Mutational analysis of a minibinder against a Deinococcus XRE-family protein

The target is a putative XRE-family transcriptional regulator from Deinococcus, or possibly one domain of it: MPARKPQPTDPLVQEVRIRVGQRIRELRLAKGMNQDEFAAAAGIHRTHPGKLENAQIDPQLSTLVKVASALGVRVDELLT

The starting design is a helical minibinder of 92 residues: MSFFTLEFIDELERELLREFEGDPEIAEVFREFVALARRARRNGDVSKVAQIFYYFYYMLKEELEEDPDSEDLRYLLRFLERLLERYERRRQ

Here is the predicted structure of the unmutated complex.
């Protein structure tokens, strides 16, 4: 995939990335899953849980839907 | 300041419905983003609305890489980009 270029508001969006990652980690741990189990349950690449939880990538819409479904929440609950 | 008014958020929602009319899964996710933004705006938290729209903007950029010829995604990205740039200028 091509490298993502920075945008003028990258520091501001990083706050959201961190909050989303923290929320995913909290919900995953509450369900008693390690990252490999979570990736399998969500049907996503095994490296994605760590990257999402550490705010290192932005998800595509389909990834976010799969993550929310595996965690038993709505998408908007990941953004709170 | 009058950025991200409830009327603007309602207009954005109508744009999503028009732009993603044939893709209800995508439309539903975007509707959830708009609902969160509307809730933040009702609470008077304009900076949180901006943060939600920034995250939404970058998510759309990820979608565009999978569908680079989508005029709908390009239009929405330009719309959000102009809005967010105006917001940033007014904060200075």
């Amino acid at each position: 995939m091509p490298a993502r270029k920075p945008q003028p508001t990258d520091p501001l969006v990083q706050e959201v990335r961190i909050r989303v990652g923290q929320r995913i980690r909290e919900l995953r741990l509450a369900k008693g899953m390690n990252q490999d189990e979570f990736a399998a349950a969500a049907g996503i690449h095994r490296t994605h849980p760590g990257k999402l939880e550490n705010a290192q990538i932005d998800p595509q819409l389909s990834t976010l839907v799969k993550v929310a479904s595996a965690l038993g929440v709505r998408v908007d609950e990941l953004l709170t | 300041m009058s950025f991200f008014t409830l009327e603007f958020i309602d207009e954005l929602e109508r744009e999503l419905l028009r732009e993603f009319e044939g893709d209800p899964e995508i439309a539903e996710v975007f509707r959830e983003f708009v609902a969160l933004a509307r809730r933040a705006r009702r609470n008077g938290d304009v900076s949180k609305v901006a943060q939600i729209f920034y995250y939404f903007y970058y998510m759309l950029k990820e979608e565009l890489e999978e569908d680079p010829d989508s005029e709908d995604l390009r239009y929405l990205l330009r719309f959000l980009e102009r809005l967010l740039e105006r917001y940033e200028r007014r904060r200075q």

The site is a hydrophobic patch that includes target L12, V13, V16, V20, L61, L64 and L79. It is bordered by the target's N-terminal loop, its D58–Q60 loop and charged residues such as R19 and D76. The starting design meets this surface with helices 2 and 3. All structures and binding effects described here are computed, not measured. Each mutant is made from and compared with the template, the best design up to that point.

Mutant 1. F33Y+K61Y+E63D+E81I ranks worse than the template, and no reliable complex is obtained. In the template, binder F33 on helix 2 lies against target L64 and L79, while binder E63 on helix 3 hydrogen-bonds to the backbone of target L61. Binder K61 (helix 3) only grazes target Q7, and binder E81 (helix 4) has no lasting contact. A hydroxyl among leucines or a shortened hydrogen-bonding side chain could each be costly, but the four mutations cannot be separated.

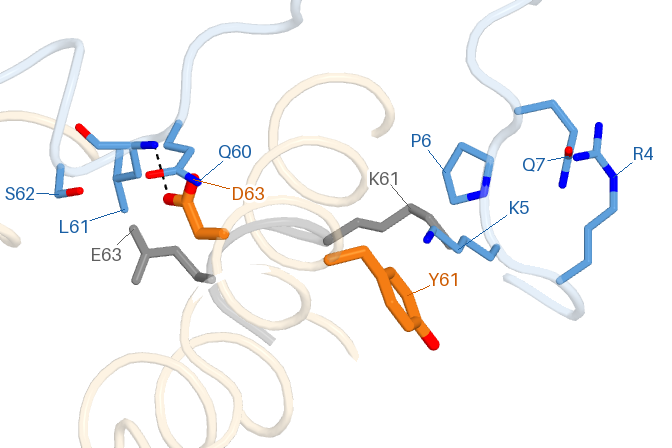
Binder E63D and K61Y near target R4–Q7 and Q60–S62, with old side chains in gray, new ones in orange and target residues in blue. In every panel, a dashed line is a polar contact in that particular model; the discussion ignores those that don't recur across predictions.

Mutant 2. E63V is predicted to diminish binding. The template's glutamate both rests against target L61 and hydrogen-bonds to its backbone, whereas the mutant has no well-defined placement on the target. Valine has no polar side-chain atom, so loss of the hydrogen bond is a plausible cause.

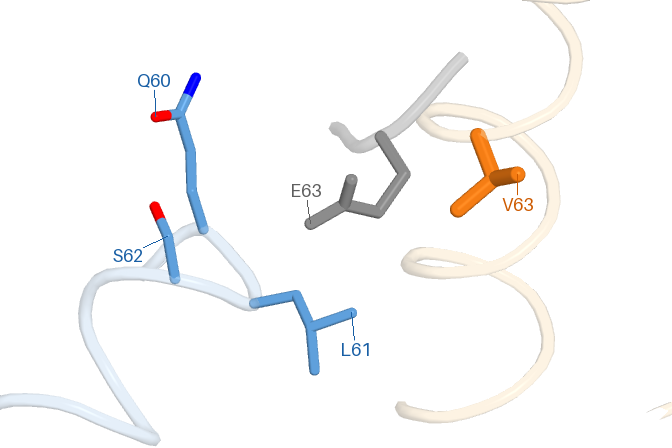
Binder E63V beside target Q60, L61 and S62.

Mutant 3. With Y54L on helix 3, the modelled interface deteriorates. The tyrosine covers target L12 and V13, but with leucine the binding mode becomes uncertain. Hydrophobicity alone appears insufficient here, perhaps because leucine lacks the reach and flat face of the ring.

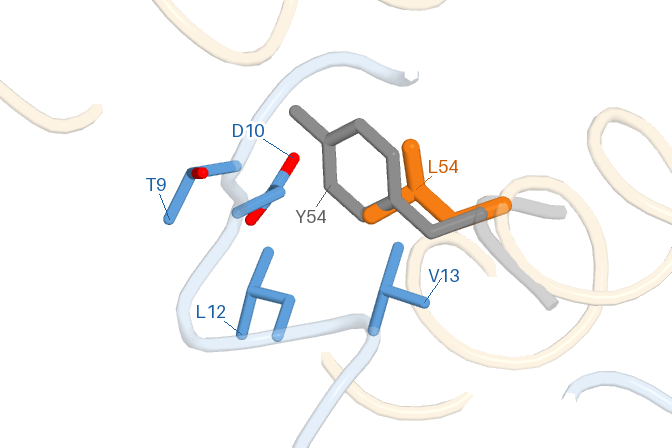
Binder Y54L with target T9, D10, L12 and V13.

Mutant 4. Q51A+Y58H+K61E+E63V, all on helix 3, is a poorer predicted binder and does not dock convincingly. In the template, binder Q51 touches target L12 and V16 and hydrogen-bonds to target E15 and R19. Binder Y58 lies against target V13 and Q7, bonding to the backbone of the latter, while binder K61 is peripheral. E63V is already unfavorable alone, so the result says little about the other mutations.

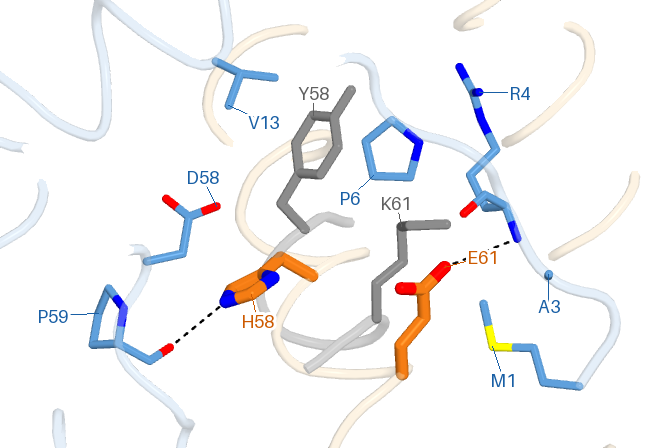
Binder Y58H and K61E with target residues including R4, P6, V13, D58 and P59.

Mutant 5. E25A on helix 2 leaves predicted binding essentially unchanged, and the template is retained. Glutamate and alanine both merely brush target V65. Elsewhere, binder Y58 gains contact with target P6 and binder V29 loses contact with target L61. The carboxylate at this edge position seems to contribute little.

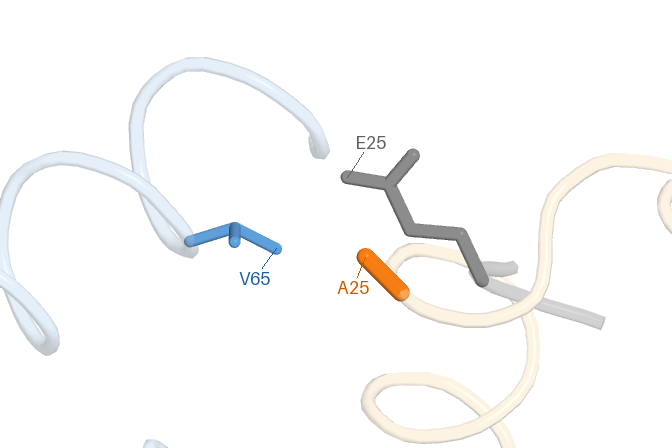
Binder E25A next to target V65.

Mutant 6. E63H is computed to be unfavorable. The glutamate's grip on target L61 gives way to a complex that cannot be modelled with confidence. Histidine can form hydrogen bonds, but its rigid ring may be unable to present a suitable atom to the target backbone.

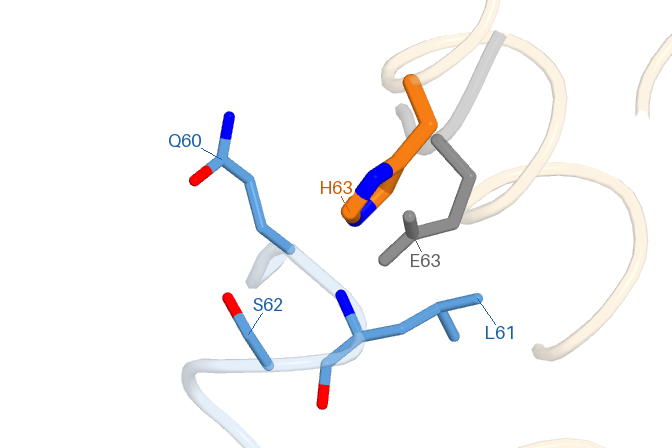
Binder E63H beside target Q60, L61 and S62.

Mutant 7. F30H on helix 2 ranks worse, with no dependable docked structure. Binder F30 makes no persistent contact with the target, so interface contacts do not explain the result. The phenylalanine may support the binder's own core, where a polar ring would fit less well.

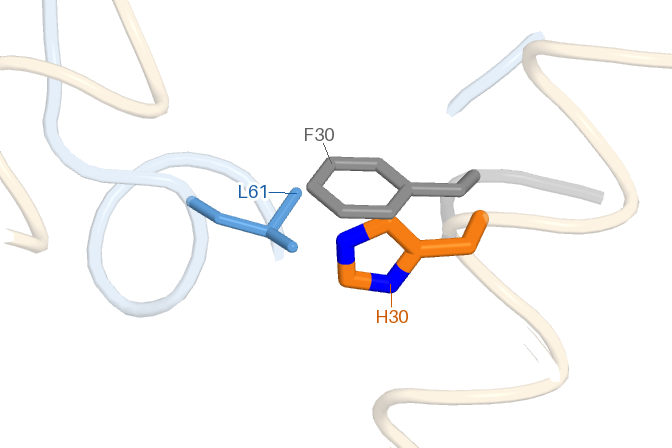
Binder F30H with target L61.

Mutant 8. E25K+K61R+E65S+E88N ranks about level with the template and is not carried forward. Binder position 25 still skims target V65. On helix 3, position 61 loses its faint contact with target Q7 and position 65 remains out of contact. On helix 4, position 88 trades a marginal approach to target L12 for equally marginal ones to target R4 and D10. Small shifts elsewhere include binder F33 reaching target V75 and binder V29 leaving target L61. These rim positions appear tolerant, although opposing effects could cancel.

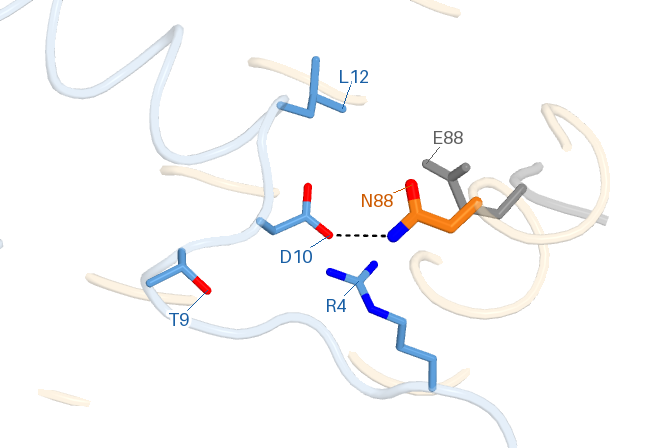
Binder E88N near target R4, T9, D10 and L12.

Mutant 9. For Y55W on helix 3, the prediction is diminished binding. The tyrosine sits at the center of the site, among target V16, R17, V20, P59 and L79, and the tryptophan mutant finds no credible fit. The larger indole probably exceeds the space in this pocket.

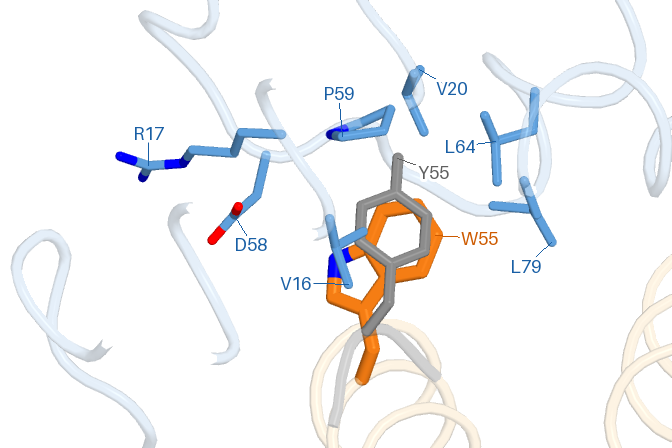
Binder Y55W among target V16, R17, V20, D58, P59, L64 and L79.

Mutant 10. E32Q on helix 2 is predicted to boost binding and becomes the template. The glutamate hydrogen-bonds to the backbone of target V75 and D76, but brings its negative charge close to the D76 carboxylate. Glutamine keeps those bonds and settles against D76, so the gain most likely comes from relieving repulsion. In addition, binder Y58 and E62 pick up contacts with target D58 and P59, respectively, while binder V29 loses target L61.

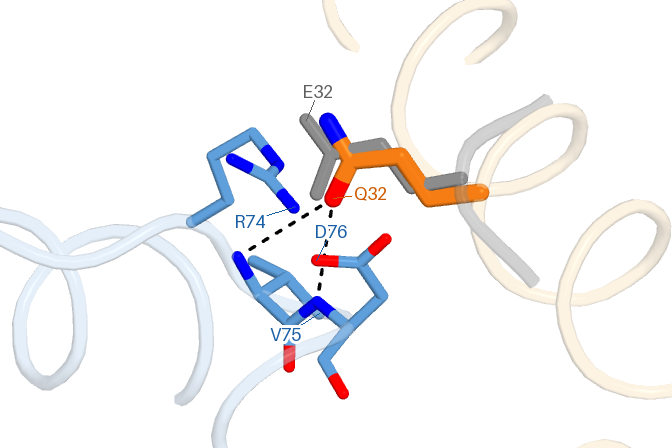
Binder E32Q with target R74, V75 and D76.

Mutant 11. E63Y ranks far worse than the new template. No trustworthy complex remains to replace the one in which glutamate engages target L61 and its backbone. As with histidine, a bulky ring seems ill suited to approaching the target's main chain here.

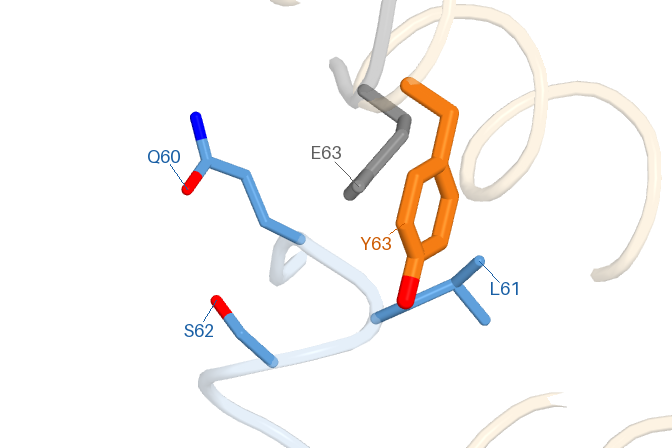
Binder E63Y, laid onto the template's pose, beside target Q60, L61 and S62.

Mutant 12. With L36A on helix 2, the modelled interface improves greatly, and this mutant becomes the template. Alanine still touches target L79, as leucine does. The differences lie nearby: binder Q32 now rests on target V75, binder R39 forms a salt bridge with target D76, and binder V29 moves from target V75 back to L61. A reasonable inference is that leucine crowds the interface and that the smaller side chain lets helix 2 seat better.

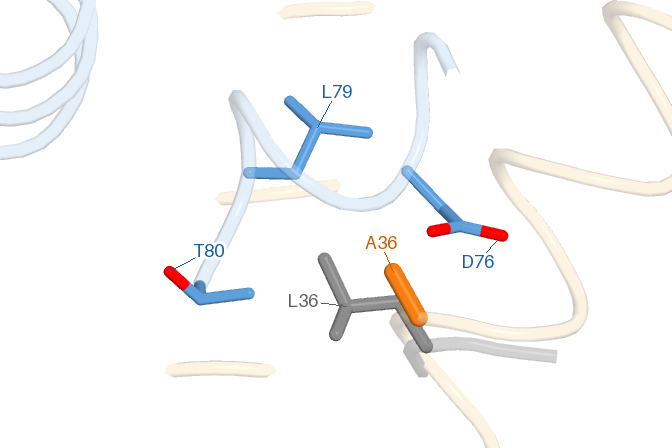
Binder L36A with target D76, L79 and T80.

Mutant 13. Y54R is a much poorer predicted binder. In the current template, the tyrosine contacts target P6, L12 and V13 and hydrogen-bonds to target D10. Arginine keeps L12 and V13 and forms a salt bridge with D10, but loses P6, while binder M59 shifts from target Q60 to P59. Taken with Y54L, this suggests that the aromatic ring provides a fit that neither an aliphatic side chain nor an ion pair replaces.

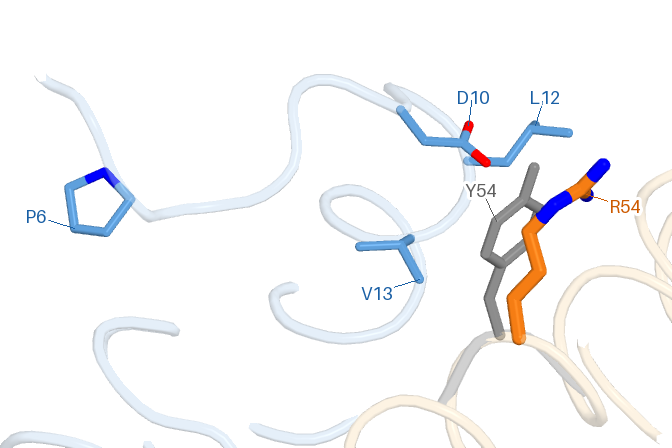
Binder Y54R with target P6, D10, L12 and V13.

Mutant 14. Y57Q on helix 3 is computed to be strongly unfavorable. The tyrosine only just reaches target P6, and glutamine has no stable target contact. Other residues also rearrange: binder Y55 loses target V20 and P59 while gaining V13, binder Q51 loses target V16, and binder Y58 gains a hydrogen bond to target D58. The effect is large for so slight a direct contact, so Y57 may help hold helix 3 in position.

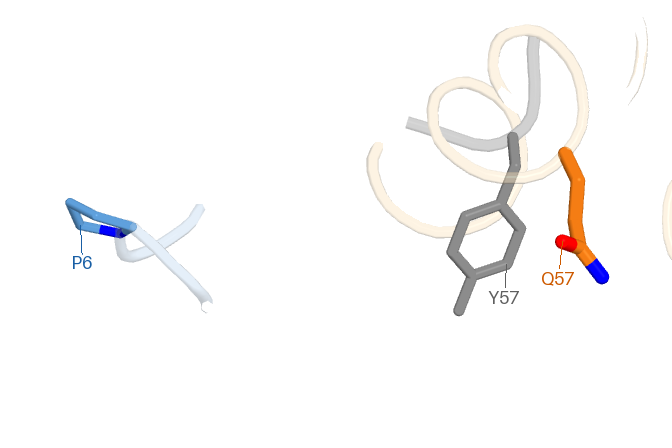
Binder Y57Q near target P6.

Mutant 15. L84D on helix 4 is predicted to diminish binding sharply. Leucine lies against target P6, whereas aspartate gives up that contact for a salt bridge with target K5. An ion pair with a probably flexible lysine seems a poor exchange for nonpolar contact with the proline. Aspartate may also destabilize the binder's helix.

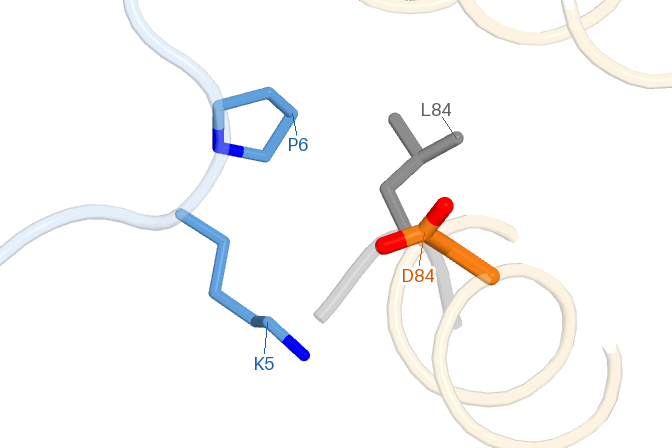
Binder L84D with target K5 and P6.

Mutant 16. R39A+K48R+E63T+E71R ranks better and becomes the template. On helix 3, binder R48 remains near the like charge of target R19, but unlike lysine it lies against target R19 and T80 and hydrogen-bonds to the backbone of target L79 and T80. Binder T63 preserves both the contact and the backbone hydrogen bond with target L61, plausibly through the hydroxyl that valine lacks. R39A on helix 2 removes the salt bridge with target D76, and position 71 on helix 4 stays clear of the target. Among other shifts, binder E25 reaches target L61 and binder Q51 loses its bond to target R19. The new arginine contacts offer a possible explanation for the gain, but no mutation is tested alone.

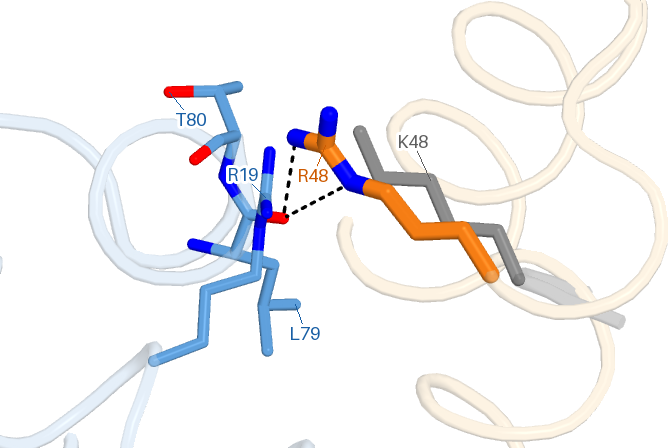
Binder K48R with target R19, L79 and T80.

Mutant 17. Q51L on helix 3 is computed to be unfavorable. Leucine keeps the contacts with target L12 and V16, but only touches target E15, to which glutamine hydrogen-bonds. Binder Y87 also loses contact with target L12. This position on the border of the hydrophobic patch appears to need a polar tip.

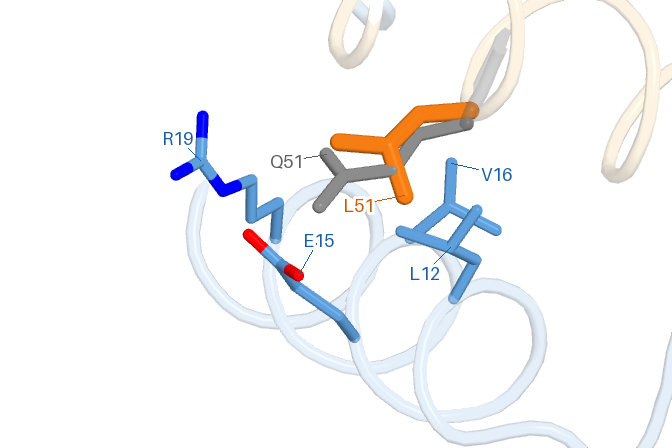
Binder Q51L with target L12, E15, V16 and R19.

The best design overall is mutant 16, which carries E32Q+L36A+R39A+K48R+E63T+E71R. It is a far better predicted binder than the starting design, and its interface is modelled with confidence.

Its sequence is: MSFFTLEFIDELERELLREFEGDPEIAEVFRQFVAAARAARRNGDVSRVAQIFYYFYYMLKETLEEDPDSRDLRYLLRFLERLLERYERRRQ

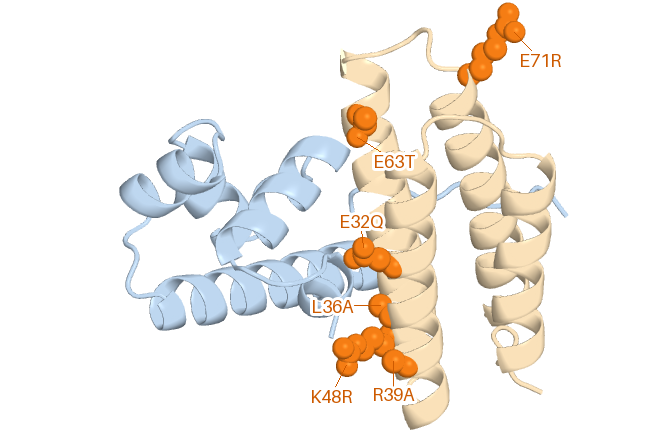
The final complex, with the target in pale blue, the binder in pale orange and side chains that differ from the start as orange spheres.

For this target, the predictions favor an aromatic face on binder helix 3, with Y54 over target P6, L12 and V13 and Y55 in the pocket by target V16, V20 and P59. Binder Y57 and L84 are best kept beside target P6. Binder F33, Y58 and M59 also line the modelled interface, although none is varied alone. On helix 2, a small residue at 36 is preferred against target L79, and a neutral amide at 32 beside target D76.

Around the patch, the predictions favor side chains that hydrogen-bond to the target: glutamine at binder 51 for target E15, glutamate or threonine at binder 63 for the backbone of target L61, and possibly arginine at binder 48 for the target's C-terminal backbone. They disfavor valine or a ring at binder 63, leucine at 51 or 54, tryptophan at 55, glutamine at 57 and histidine at 30. They also argue against trading nonpolar contact with target P6 for a salt bridge.